# Reshaping a minibinder for a Bacilli mobile element protein

The target, a mobile element protein from Bacilli or possibly one domain of it: MAPNLLQRNFTASAPNQKWVTNITYIQYGSSTMYLSTIMDLFNNEIVAYKMYDHQQTTLVIDTLKEALEMRGNPEGVIIHSDQGSVYTSYAYQDLVKENHLVSSMSRRGNCWDNAVIESFHSNIKSEEFQYVKFNSMQNIHVVEKVNEYMRYYH

The starting design, a 67-residue minibinder: QSFFESIFSELGGNPAEFFAVLIEGAQEYVKEEARRSGGSLSPEEDRELFEKVAAFIRDALDFLRRQ

The binder's three helices cover a target helix bearing Val142, Val146 and Met150, and target strands bearing Tyr28, Ile46 and Tyr49. All structures and binding effects here are computed; nothing is measured. Each trial alters the template, the best binder so far.

## 1. p.Glu10Leu and p.Lys52Arg

In binder helix 1, Glu10 hydrogen-bonds to target His141 and forms a salt bridge with Lys145. In helix 3, Lys52 bonds to the target backbone at Met150, Arg151 and Tyr153. What do these substitutions do?

Predicted binding is reduced. Leu10 makes no lasting contact, and Arg52 keeps only the backbone bond to Tyr153. Either loss of polar pairing could be responsible.

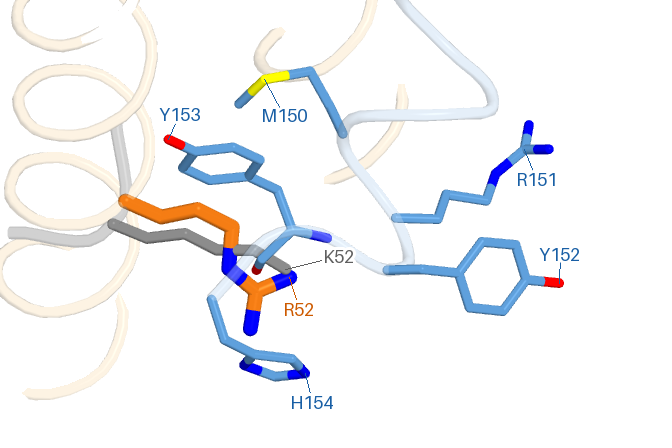
The p.Lys52Arg substitution beside target Met150, Arg151 and Tyr153, with the old side chain gray, the new one orange and target residues blue. Only one of the repeated predictions is pictured each time, with dashes for its possible hydrogen bonds; some don't hold up in repeat predictions, and the text doesn't count them.

## 2. p.Ala16Ile and p.Leu61Phe

Binder Ala16, in helix 2, has no regular partner, while Leu61, in helix 3, touches target Leu35, Ile46 and Tyr49. How do larger side chains fare?

Predicted binding improves, and this becomes the template. Ile16 reaches target Met39, Asn44 and His121; Phe61 rests against Ile46 and Tyr49. Both may bury more nonpolar surface.

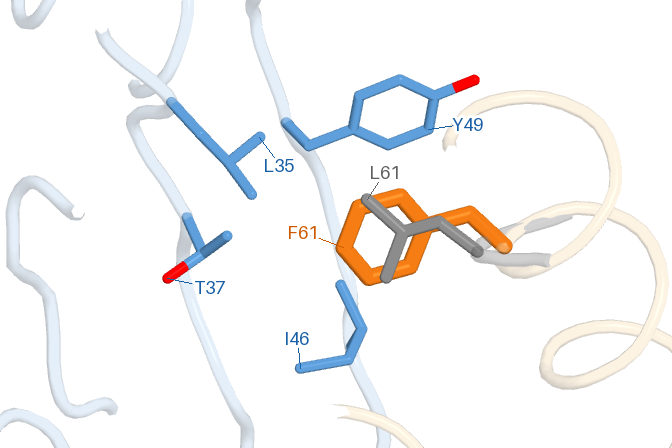
The p.Leu61Phe substitution near target Leu35, Ile46 and Tyr49.

## 3. p.Gln27Arg and p.Ser37Ala

In binder helix 2, Gln27 bonds to the backbone of target Tyr25 and touches Ile26; Ser37 is free of the target. What follows?

Predicted binding is improved, so both carry forward. Arg27 preserves the backbone bond and Ala37 remains unengaged. The contacts offer no explanation for the gain.

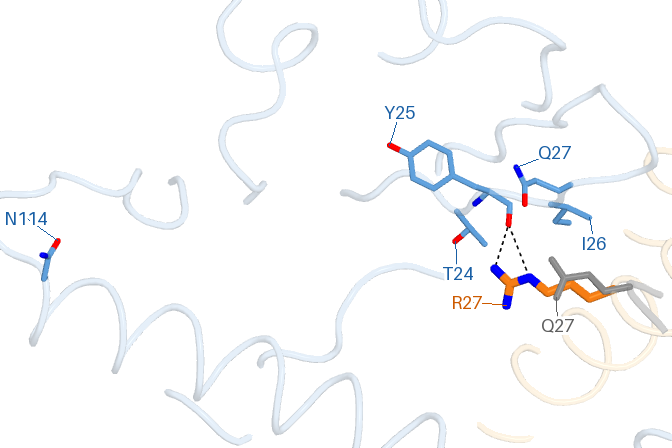
The p.Gln27Arg substitution near target Tyr25 and Ile26.

## 4. p.Phe19Met and p.Lys52Glu

Binder Phe19, in helix 2, leans on target Leu35, and Lys52 bonds to the backbone of Met150 and Tyr153. What comes of replacing a ring and reversing a charge?

The pair reduces predicted binding. Met19 loses steady contact, and Glu52 only grazes target Met150. Glutamate cannot donate hydrogen bonds to backbone carbonyls, which probably contributes.

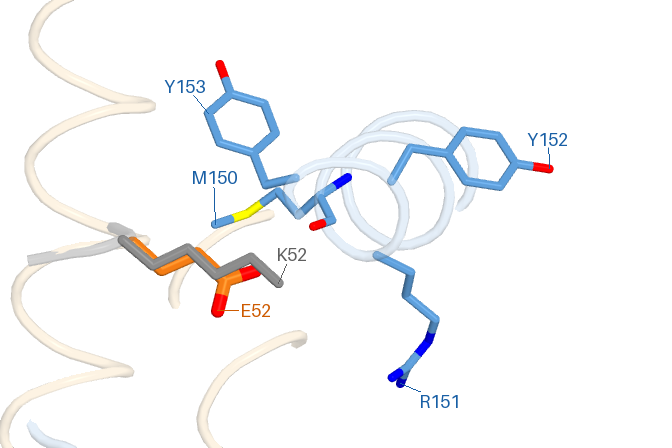
The p.Lys52Glu substitution near target Met150 and Tyr153.

## 5. p.Ile7Val and p.Glu10Ala

In binder helix 1, Ile7 touches target Val142 and Lys145, while Glu10 pairs with His141 and Lys145. What happens when both shrink?

Predicted binding is reduced. Val7 retains only target Val142, and Ala10 makes just a backbone bond with Gln138. Both let go of Lys145, plausibly loosening this helix.

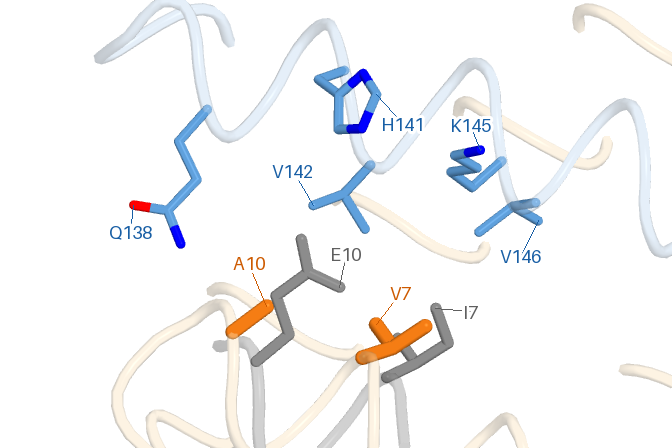
The p.Glu10Ala and p.Ile7Val substitutions near target His141, Val142 and Lys145.

## 6. p.Glu10Asn and p.Leu22Ala

Binder Glu10 engages target His141, Val142 and Lys145; Leu22, in helix 2, meets Val146. How do an amide and a methyl group compare?

They reduce predicted binding. Asn10 merely brushes target Val142, as Ala22 does Val146. Asparagine apparently lacks glutamate's reach and charge, though lost packing at position 22 may also count.

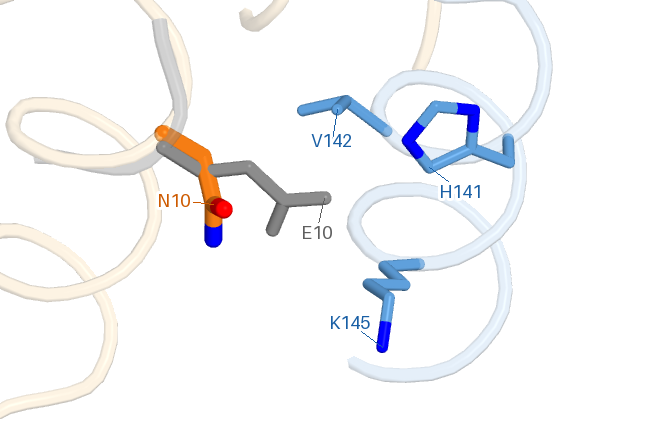
The p.Glu10Asn substitution near target His141, Val142 and Lys145.

## 7. p.Val53Phe and p.Phe56Asn

In binder helix 3, Val53 touches target Met33, and Phe56 nestles among Val146, Tyr149, Met150 and Tyr153. What if the ring moves along the helix?

Predicted binding is greatly reduced. Phe53 adds target Ile26 and Tyr28, but Asn56 keeps only Met150. A small polar residue probably leaves that hydrophobic patch poorly covered.

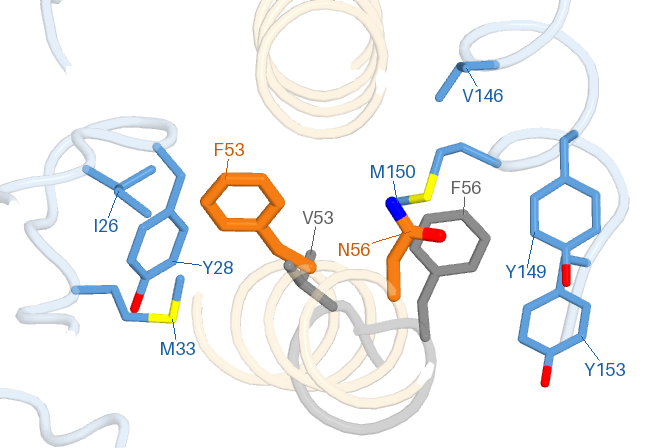
The p.Phe56Asn and p.Val53Phe substitutions among target Tyr28, Met33, Tyr149 and Met150.

## 8. p.Ala55Ile and p.Arg58Trp

In binder helix 3, Ala55 skims target Tyr153 and Arg58 lies against Met51. What does nonpolar bulk do here?

Predicted binding is sharply reduced, and the binder cannot be placed reliably. Crowding is conceivable, but no dependable contacts show the cause.

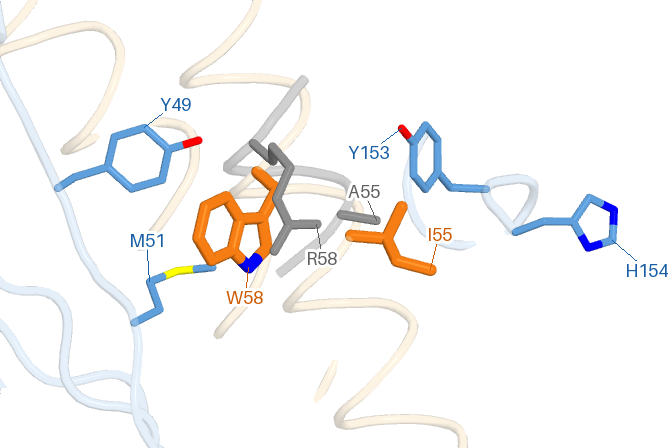
The p.Arg58Trp and p.Ala55Ile substitutions near target Met51 and Tyr153.

## 9. p.Leu11Arg and p.Glu24Val

Binder Leu11, in helix 1, touches target Asn139 and Val142; Glu24, in helix 2, touches Val143. What results when one gains a charge and the other loses one?

The reduction in predicted binding is large, and the modelled arrangement is uncertain. A charge beside target Val142 might be costly, but that is conjecture.

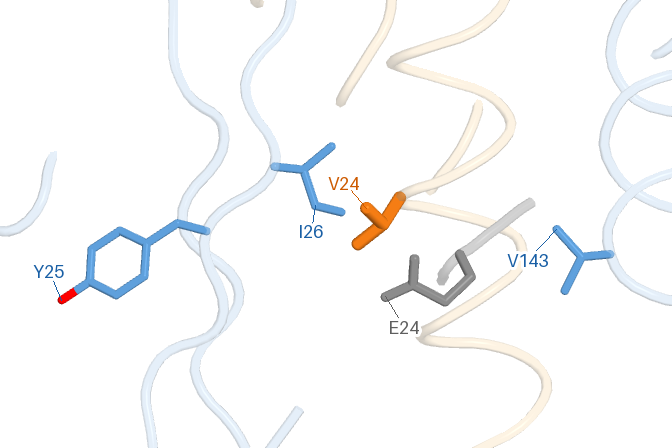
The p.Glu24Val variant laid onto the template's pose, near target Ile26 and Val143.

## 10. p.Phe50Leu and p.Phe61Leu

Binder Phe50, in helix 3, contacts target Tyr28, Met33, Tyr52 and Asp53, while Phe61 contacts Leu35, Ile46 and Tyr49. How does leucine serve at both?

Predicted binding is heavily reduced, and the binder shifts. Leu50 ends up faintly touching target His121, with Leu61 against Ile117. The rings may have anchored helix 3 on the strands.

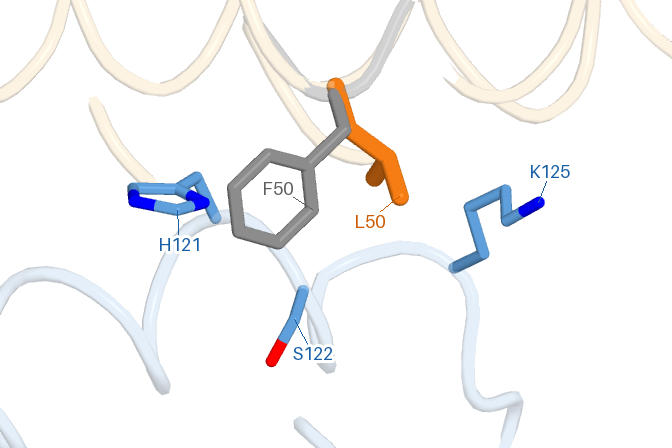
The p.Phe50Leu substitution, with the old binder laid onto the new pose, near target His121 and Lys125.

## 11. p.Glu10Ala and p.Ile16Leu

Binder Glu10 pairs with target His141 and Lys145, and Ile16 touches Asn44 and Tyr131. What is the effect this time?

Predicted binding is reduced. Leu16 keeps target Asn44 and trades Tyr131 for Met39, whereas Ala10 disengages. The missing glutamate is the likelier cause, although it is never changed alone.

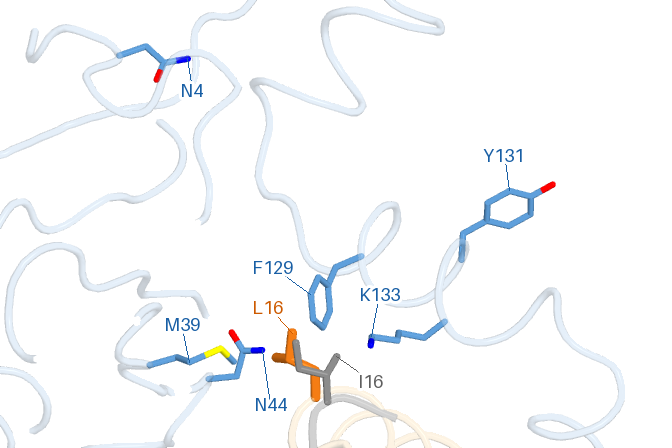
The p.Ile16Leu substitution near target Met39, Asn44 and Tyr131.

## 12. p.Glu32Tyr and p.Arg65Met

Binder Glu32, in helix 2, forms a salt bridge with target Arg151. Arg65, in helix 3, forms another with Glu66 and bonds to Val47's backbone. How do neutral replacements perform?

They greatly reduce predicted binding. Tyr32 lies against target Arg151, and Met65 against Ile46 and Tyr49. This packing seemingly cannot repay the lost polar pairing.

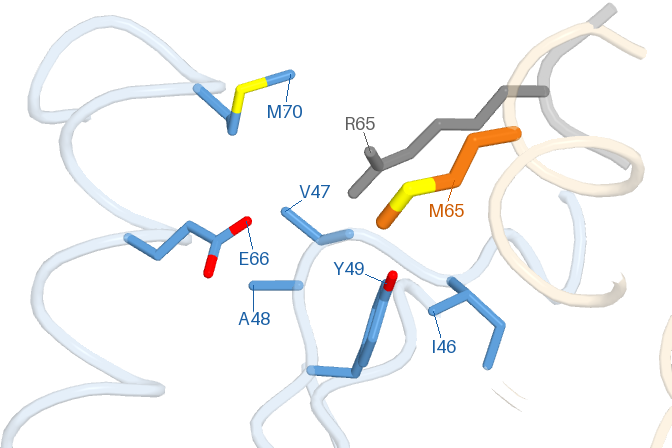
The p.Arg65Met substitution near target Ile46, Val47, Tyr49 and Glu66.

## 13. p.Pro15Glu and p.Ala20Gln

Early in binder helix 2, Pro15 hardly reaches target Asn44, and Ala20 has no consistent partner. What do longer, polar residues do?

Predicted binding is improved, giving a new template. Glu15 hydrogen-bonds to the backbone of target Ile46, Gln20 meets Phe134, and binder Phe19 now touches Ile46. Extra reach probably puts underused positions to work.

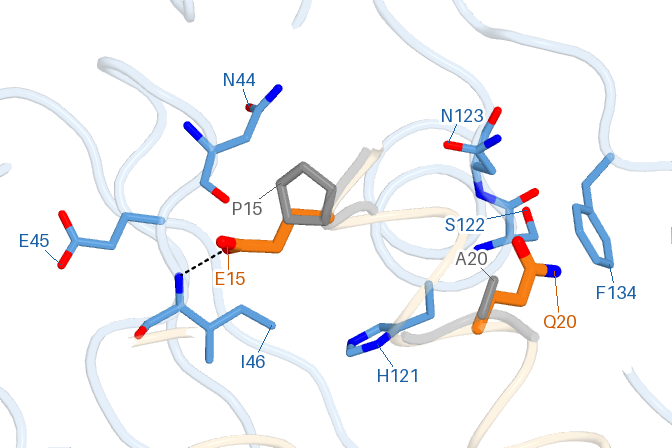
The p.Ala20Gln and p.Pro15Glu substitutions near target Asn44, Ile46 and Phe134.

## 14. p.Glu15Arg and p.Glu17Ala

Binder Glu15 bonds to the backbone of target Ile46, while nearby Glu17 holds no contact. What happens without these acids?

Predicted binding is essentially unchanged, and the template stays. Arg15 bonds to the backbone of target Asn43 and touches Asn44; Ala17 remains free. One backbone bond may stand in for another.

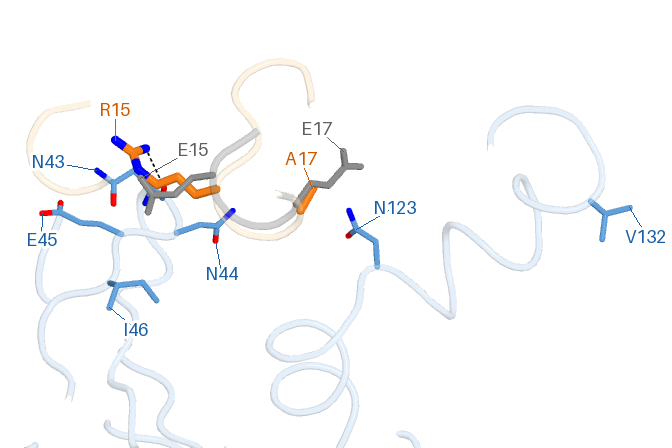
The p.Glu15Arg and p.Glu17Ala substitutions near target Asn43, Asn44 and Ile46.

## 15. p.Glu24Arg and p.Phe50Val

Binder Glu24 touches target Val143, and Phe50 spans Met33, Met51, Tyr52 and Asp53. Where does this pair lead?

To much reduced predicted binding. Arg24 adds target Phe129, but Val50 reaches only Tyr28 and Met33. As with leucine, losing the ring's breadth may be costly, though the charge reversal could also hurt.

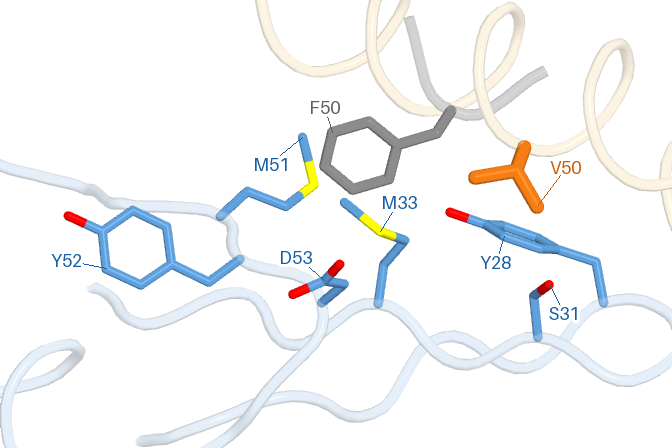
The p.Phe50Val substitution near target Tyr28, Met33, Met51 and Tyr52.

## 16. p.Phe61Met and p.Arg65Met

Binder Phe61 rests on target Ile46 and Tyr49, while Arg65 now lies against Met70. How does methionine suit them?

Predicted binding is reduced. Met61 keeps only target Tyr49, although Met65 touches both Ile46 and Tyr49. Flexible chains perhaps cover this surface less well than a ring.

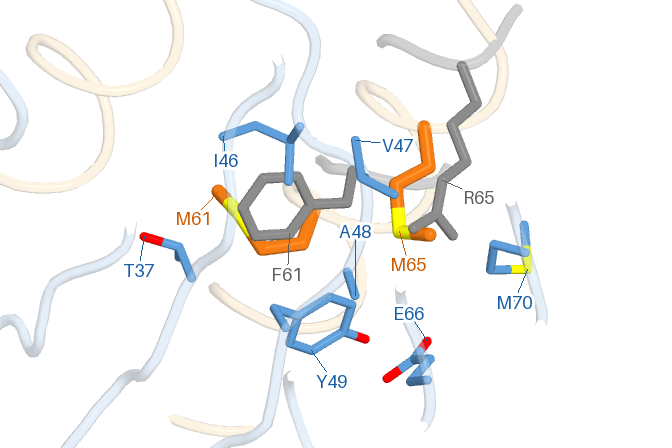
The p.Arg65Met and p.Phe61Met substitutions near target Ile46, Tyr49 and Met70.

## 17. p.Val21Ile and p.Phe61Leu

Binder Val21, in helix 2, touches target Asn139, Val142 and Val143; Phe61 covers Ile46 and Tyr49. What do these nonpolar exchanges yield?

Predicted binding is strongly reduced. Ile21 keeps the same partners, but Leu61 and binder Phe19 both lose target Ile46. That points toward the missing ring, without excluding crowding by isoleucine.

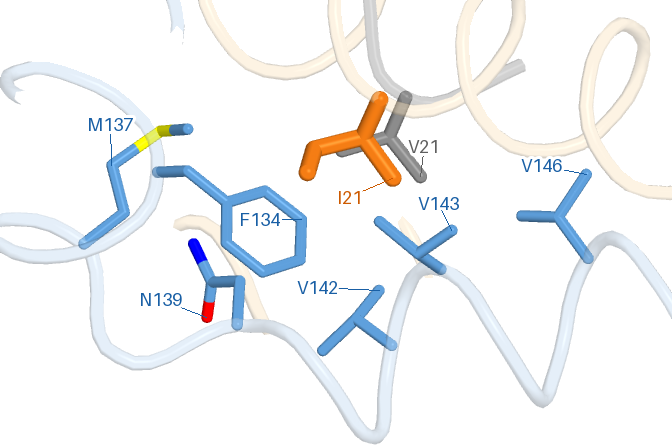
The p.Val21Ile substitution near target Asn139, Val142 and Val143.

## What this target wants

The best design comes from trial 13, with predicted binding greatly improved over the start and a confidently modelled interface. It carries p.Pro15Glu, p.Ala16Ile, p.Ala20Gln, p.Gln27Arg, p.Ser37Ala and p.Leu61Phe.

Its sequence: QSFFESIFSELGGNEIEFFQVLIEGAREYVKEEARRAGGSLSPEEDRELFEKVAAFIRDAFDFLRRQ

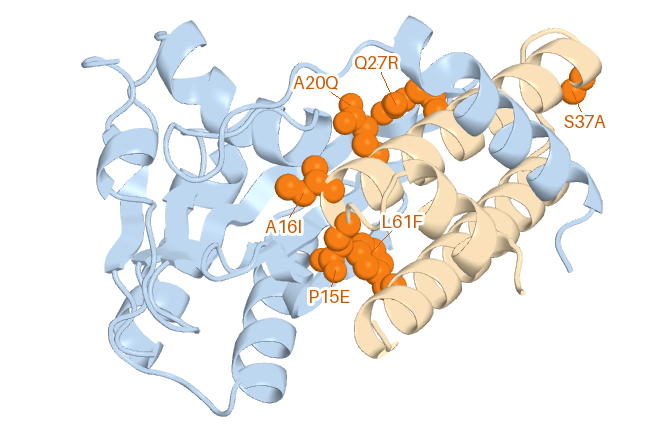
The final complex, with the target pale blue, the binder pale orange and side chains differing from the start as orange spheres.

Because substitutions come in pairs, each position's role is inferred. The predictions favor aromatic rings at binder positions 19, 50 and 61 against the target's strands, and at 56 beside target Tyr149 and Met150. Nonpolar binder residues Ile7, Leu11, Val21 and Leu22 suit the target helix around Val142 and Val146.

They also favor binder Glu10 facing target Lys145, Glu32 facing Arg151, Lys52 and Arg27 reaching target backbone, and arginine kept at 65. Longer side chains look useful at binder positions 15, 16 and 20. They argue against shrinking the rings, trading salt bridges for nonpolar contact, or adding bulk at 55 and 58 together.